# Fitting a minibinder to the helices of DUO1

The surface we set our eyes on was mostly helical: a short helix near the target's N terminus, a loop, and a long helix with a stripe of hydrophobic side chains among polar and charged ones. It belonged to DUO1, a DASH complex subunit from Yarrowia. Every structure and binding outcome here came from computation rather than experiment.

The target sequence: MSVRDSLLGLKESMETPLAQDPREREDQLQKELRQLQELNLVIENTREAVRAATLHVETVQANVNSSHLLADKWNTIMAQTSHTYSLLNDSTWHGRMAEQEQHEQRMRELELQHQREEEDRLQREAQMAEQAQIQAKQEEEKRERQERMKRRLYRGGSVRGGGIRRGGVRRG

The starting minibinder, 84 residues long: MSSFSSFFSSDDSDDDDDDISDRIKEQLKQALKLAEDLRDDIKIFLKVVSSSGNSNSPWSKITVVYFKELLDLLDELIKKMKKI

Structure prediction before any mutation:
């Protein structure tokens, strides 16, 4: 059952006139209560699915971005290698000016590569810090759950008894 | 819409009607909150899908159309629930 179908069903119920007979009115109210309870469950489940889908799309996009960064690094390396190969193949060595120009071009390429590597390193450091923070948070949640479980073993059977209260208010 | 207006028919002589009416009010308040939250979750999802590298795939296009229609239905439902 889709949430769209549930919402359309609720919309139709809201447009239906209430019966005049008290028995038919109570039956309609009970049906409406069940429809609302089902709708709320469907909405809660849909929220979880949408959030999970959002995280999955974000994960896929992050992996694509990482692949683009690696491809940029590879392209830079290939460009530097091609430049170096061109230097070596220029066997004529047309004097010191040609060497100086090639050296200056090479230095500019290395500087650009260092800038890109520094940016990539900073991104990696941010990702590692985020992962470490997430892992530390997960371990804290694990420890809190374990402590709550220990406390529930000593208290949970006696303190939070839903059996003390019968649920719902009954007056009749 | 008149089905939900019966929430005002409470007197102290019929406990079963009072229970049902109170539970409907509670569920309706929860439905409004959940619908507003779902609307926000879907808006975030659509932003992420639109900025992703897969936004032009047939699957992504169908998904966007479906969730935009759901947003329109949610907006109508939220508007009606607030009038109650």
């Amino acid at each position: 059952m889709s949430v769209r179908d549930s919402l359309l069903g609720l919309k139709e119920s809201m447009e239906t006139p209430l019966a005049q007979d008290p028995r038919e009115r109570e039956d309609q109210l009970q049906k409406e209560l069940r429809q609302l309870q089902e709708l709320n469950l469907v909405i809660e489940n849909t929220r979880e699915a949408v959030r999970a889908a959002t995280l999955h799309v974000e994960t896929v996009q992050a992996n694509v971005n990482s692949s683009h960064l690696l491809a940029d690094k590879w392209n830079t390396i290939m460009a530097q290698t091609s430049h170096t190969y061109s230097l070596l193949n220029d066997s004529t060595w047309h004097g010191r000016m040609a060497e100086q120009e090639q050296h200056e071009q090479r230095m500019r390429e290395l500087e650009l590569q260092h800038q890109r590597e520094e940016e990539d390193r900073l991104q990696r450091e941010a990702q590692m810090a985020e992962q470490a923070q997430i892992q530390a948070k997960q371990e804290e949640e694990k420890r809190e759950r374990q402590e709550r479980m220990k406390r529930r073993l000593y208290r949970g059977g006696s303190v939070r008894g839903g059996g003390i209260r019968r649920g719902g208010v009954r007056r009749g | 819409m008149s089905s939900f207006s019966s929430f005002f028919s409470s007197d102290d002589s019929d406990d079963d009607d009072d229970d049902i009416s109170d539970r409907i009010k509670e569920q309706l308040k929860q439905a409004l909150k959940l619908a507003e939250d779902l609307r926000d979750d879907i808006k975030i999802f659509l932003k992420v899908v639109s900025s992703s590298g897969n936004s032009n795939s047939p699957w992504s296009k169908i998904t966007v159309v479906y969730f935009k229609e759901l947003l329109d239905l949610l907006d109508e439902l939220i508007k009606k629930m607030k009038k109650i």

The binder's second helix ran along the target's long helix, while its third lay against the short one. Each design was built on the running best, initially this starting sequence.

## Along the target's long helix

We began with L to I at position 34 and D to N at 41. Binder L34 had rested against target N40, I43 and E44, and D41 had formed salt bridges with target R47 and R51. Predicted binding deteriorated sharply versus the running best. No reliable pose emerged. Losing the charge opposite two arginines was a plausible cause, though branching near the backbone at 34 could also have hurt.

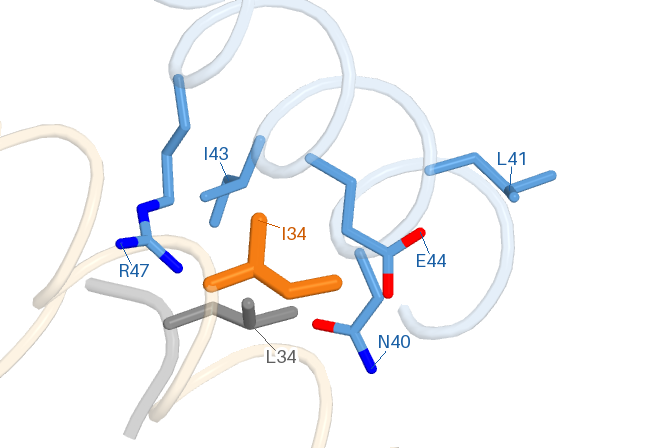
L to I at 34 overlaid on the earlier pose, with the old side chain gray, the new one orange, and target residues including N40, I43 and E44 blue. Only one of the repeated predictions is pictured each time, with dashes for its possible hydrogen bonds; some don't hold up in repeat predictions, and the text doesn't count them.

Next came S to K at position 2, S to H at 3, D to W at 19 and F to V at 45. Binder S2 had grazed target M14 and T16, S3 had hydrogen-bonded to target E32, D19 had lacked a steady partner, and F45 had covered target V50, A53 and T54. Once these were introduced, the predicted interaction weakened greatly. The binder could not be placed with confidence, perhaps partly because valine was too small to replace the ring.

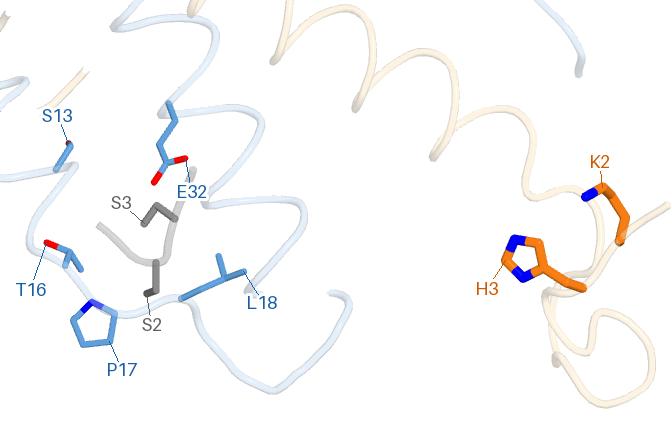
S to K at 2 and S to H at 3, overlaid on the earlier pose near target T16, L18 and E32.

Another design paired I to Y at position 42 with F to R at 45. Both original residues had contacted target V50, with F45 also reaching target A53 and T54. The computed binding call was much weaker than the running best. Without a dependable pose, we could only infer that this largely nonpolar patch disfavored the charge, the bulkier tyrosine, or both.

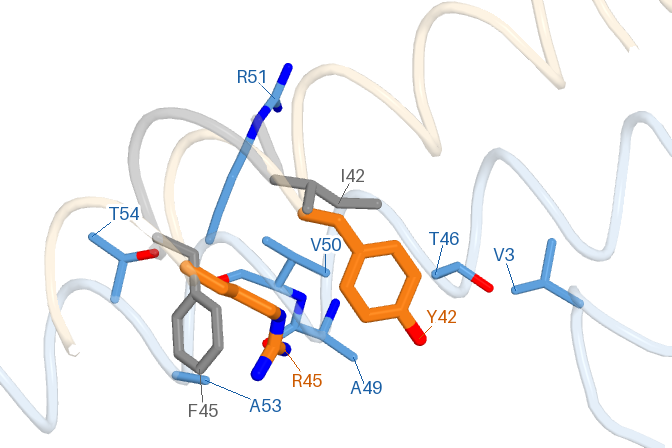
I to Y at 42 and F to R at 45, overlaid on the earlier pose near target V50, A53 and T54.

## Across the two target helices

Then came A to S at position 31 and A to I at 35. These alanines had only brushed target N40 and I43, respectively. Predicted binding after the substitutions improved greatly, and this became the running best.

Binder S31 hydrogen-bonded to target N40, and I35 reached target L7 on the short helix. Binder E76 and L77 also settled against target K11, and binder M81 against target M14, although Q27 lost its backbone hydrogen bond to target N40. The pair probably supplied a polar partner and filled spare space between the helices, but neither substitution was tested alone.

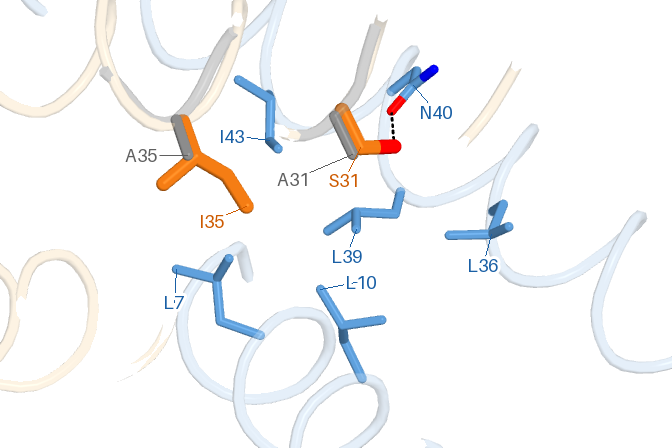
A to S at 31 and A to I at 35 near target L7, N40 and I43, with the old binder overlaid on the new pose.

On that background came S to Y at position 52 and L to D at 70. Binder S52 had skimmed target V57 and Q61, while L70 had leaned on target R4. The model suggested that affinity was far lower than before. In a different pose, Y52 met target E58 and Q61, and D70 met target M78. Replacing leucine with a charged residue may have unseated the third helix.

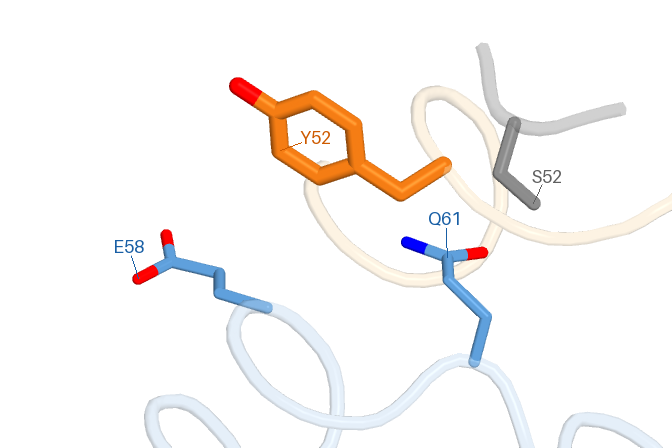
S to Y at 52 beside target E58 and Q61, with the old binder overlaid on the new pose.

The following design combined I to F at position 20, I to R at 24, and L to F at both 34 and 38. The isoleucines had shared target L29 and L33, and the leucines had flanked target I43. Modelled binding deteriorated versus the running best. Binder R24 gained a salt bridge to target E32 and F38 reached target V3, but the pose shifted, separating I35 from target L7 and I42 from target V50. The larger side chains may have pried the helices apart.

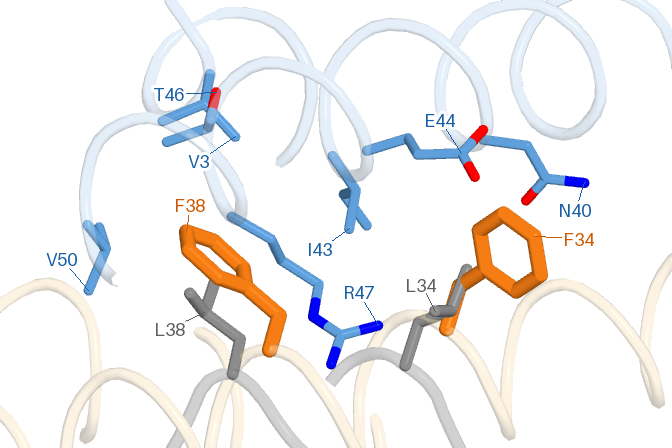
L to F at 34 and 38, with target V3, N40, I43, T46 and R47.

Next were Q to L at position 27 and L to I at 38. Binder Q27 had lain against target L33, L36 and Q37, and L38 against target I43, T46 and R47. Once both were introduced, the computed interaction weakened markedly. The replacements kept those neighbors, although binder F67 lost target V50. The contacts did little to explain so large a drop.

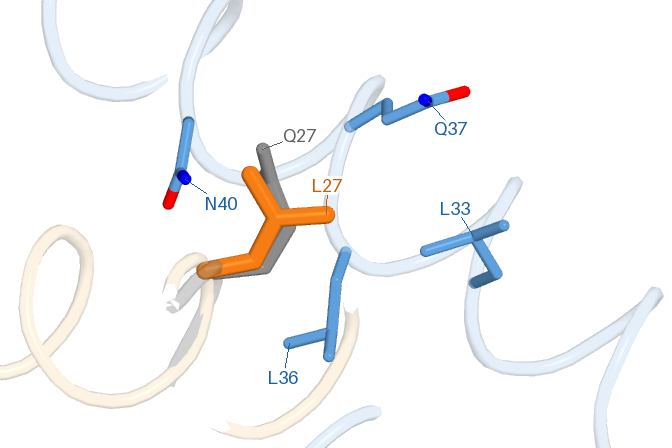
Q to L at 27, among target L33, L36, Q37 and N40.

We then saw I to S at position 24, L to Y at 28, S to F at 31 and N to I at 54. Binder I24 had touched target L29 and L33, L28 had touched target L36, and S31 had bonded to target N40; N54 had no regular partner. The predicted binding call was greatly weakened. As the pose shifted, F31 found target L39 and I54 found target V57, but S24 and Y28 made little or no contact, and I35 left target L7. Exchanging a small hydrogen-bonding residue for a ring at 31 plausibly contributed.

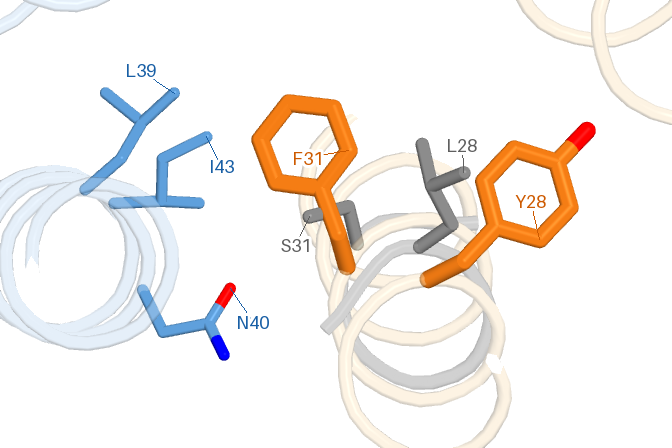
S to F at 31 and L to Y at 28, with target L39, N40 and I43 and the old binder overlaid on the new pose.

Another design carried I to A at position 42, G to M at 53, Y to G at 66 and L to K at 73. Binder I42 had contacted target V50, the G53 backbone had bonded to target Q61, Y66 had grazed target V3 and R4, and L73 had covered target L7 and L8. Predicted binding afterward deteriorated severely. The pose moved and M53 met target V57, but A42 hardly reached the target, and G66 and K73 held no steady contact. Lost hydrophobic packing and a helix-loosening glycine were both possible causes.

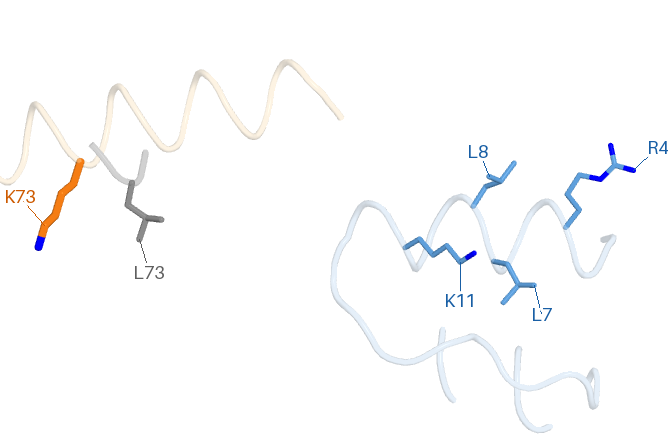
L to K at 73, with target R4, L7, L8 and K11.

Then came L to R at position 38 and I to L at 84. Binder L38 had nestled among target I43, T46 and R47, while I84 had lightly touched target M14. The model put affinity far lower than before and offered no trustworthy pose. Arginine probably fitted poorly, bringing positive charge into a packed site beside target R47.

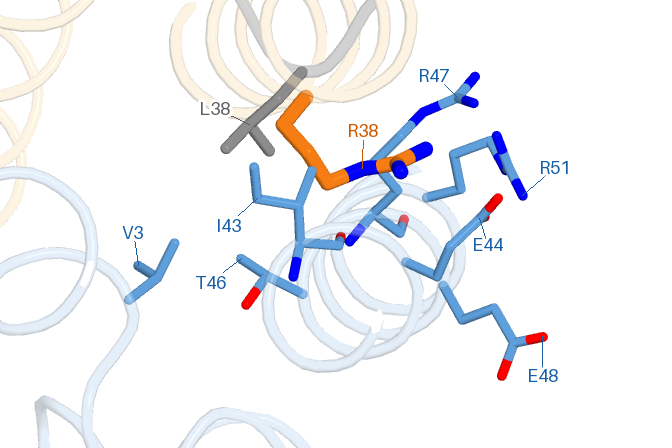
L to R at 38, overlaid on the earlier pose near target I43, T46 and R47.

The next pair was F to Q at position 4 and S to H at 31. In the running best, F4 had no lasting target contact, and S31 hydrogen-bonded to target N40. Expected binding deteriorated steeply, and the binder's placement became uncertain. Histidine, like phenylalanine earlier, may have been too large for position 31, though neither was tried alone.

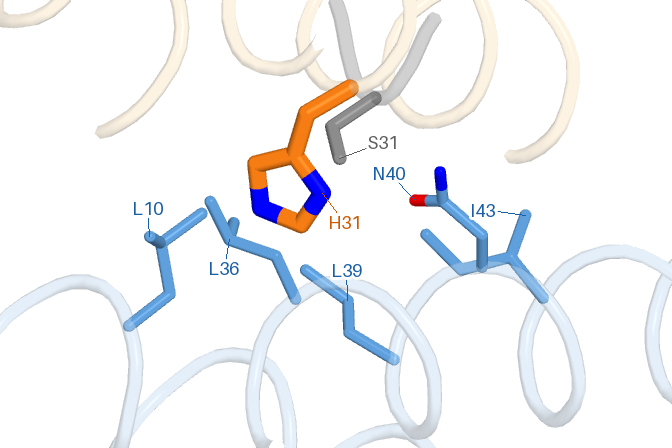
S to H at 31, overlaid on the earlier pose near target L36, L39 and N40.

## The ends and flanks of the interface

We turned to I to V at position 20 and L to F at 70. Binder I20 had contacted target L29, Q30 and L33, and L70 had contacted target R4. With these introduced, the modelled interaction weakened greatly. In a shifted pose, V20 lost target L33, F70 met target Y85 and L88, and binder I35 and L38 lost target L7 and I43, respectively. Both replacements tried at 70 accompanied a changed pose, hinting that leucine helped seat the binder.

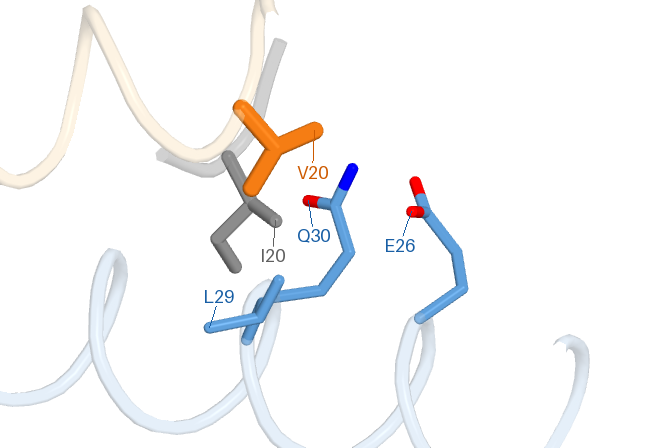
I to V at 20 near target E26, L29 and Q30, with the old binder overlaid on the new pose.

Next came S to Y at position 2, R to V at 23, I to Y at 44 and T to W at 63. Binder S2 and T63 had lacked steady partners, R23 had touched target L33, and I44 had brushed target T54. The computed binding call was about unchanged, so the running best stayed. Binder Y2 grazed the target's loop, V23 kept target L33, Y44 hydrogen-bonded to target E58, and W63 reached target W74. Losing the bond from binder G53 to target Q61 may have offset any gains.

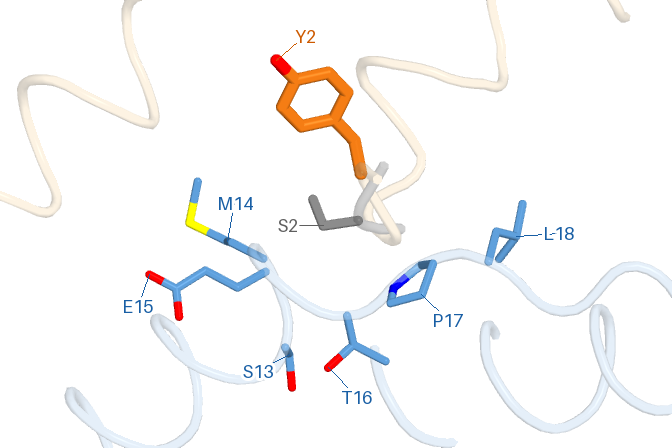
S to Y at 2, beside target M14, T16 and L18.

Another design brought F to V at position 7, L to F at 28, N to L at 54 and I to V at 84. Binder F7 and N54 had made no consistent contact, L28 had rested on target L36, and I84 had skimmed target M14. Predicted binding after these substitutions improved, and all four were carried forward.

Binder F28 now lay against target M14, and L54 against target V57 and V60, while both new valines made only glancing contact. Binder S3 also gained a backbone hydrogen bond with target T16 and contact with target L18. Added hydrophobic coverage at both ends of the site was a likely explanation, though no single substitution could take the credit.

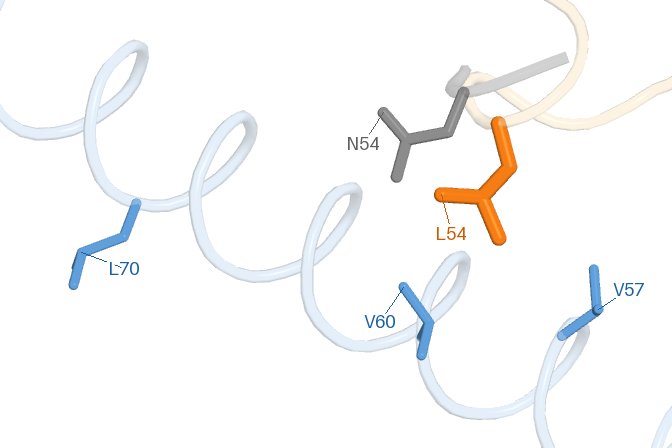
N to L at 54, with target V57 and V60.

Onto that design went V to M at position 7, R to L at 23, D to L at 41 and L to K at 77. Binder V7 had grazed target L29, R23 had touched target L33, D41 had paired with target R47, and L77 had sat among target L7, L10 and K11. The model suggested that this left affinity far lower than before, with no reliable pose. Removing the salt bridge and placing lysine beside target K11 were both plausible reasons.

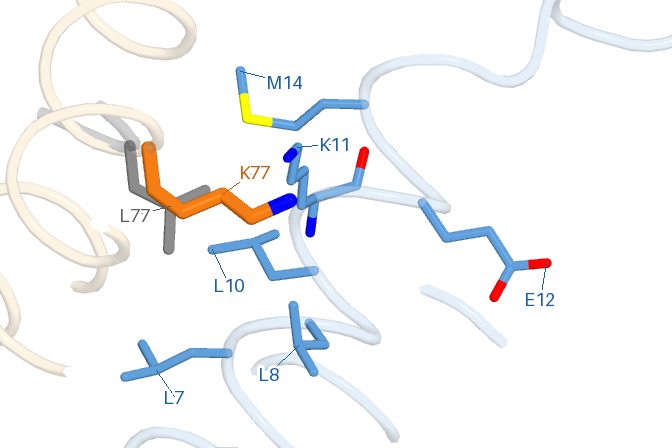
L to K at 77, overlaid on the earlier pose near target L7, L10 and K11.

## The whole interface

The overall best design carried S31 and I35 together with V7, F28, L54 and V84. It had a confidently modelled interface and was predicted to bind far better than the start.

Its sequence: MSSFSSVFSSDDSDDDDDDISDRIKEQFKQSLKLIEDLRDDIKIFLKVVSSSGLSNSPWSKITVVYFKELLDLLDELIKKMKKV

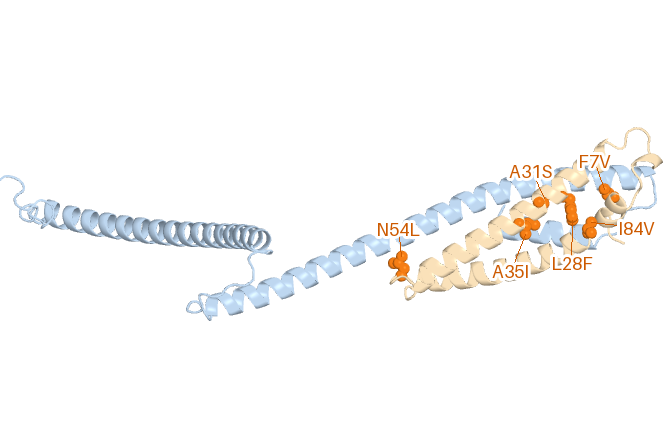
The final complex, with the target pale blue, the binder pale orange, and side chains changed from the start as orange spheres.

So what did this target want? The predictions favored a hydrophobic stripe along its long helix, made of binder I20, I24, L34, L38, I42 and aromatic F45, extended by L54. Against the short helix, they favored nonpolar binder F28 and I35, with leucines at 70, 73 and 77. Polar partners completed the fit: binder Q27 and a small S31 for target N40, and acidic D37 and D41 for target R47.

The predictions disfavored designs with charges at binder positions 38, 45, 70, 73 or 77, rings at 31, 34 or 38, or a neutral residue at 41. Because substitutions always came in groups, these preferences remained inferences. New contacts at the edges were never predicted to compensate when the central packing came loose.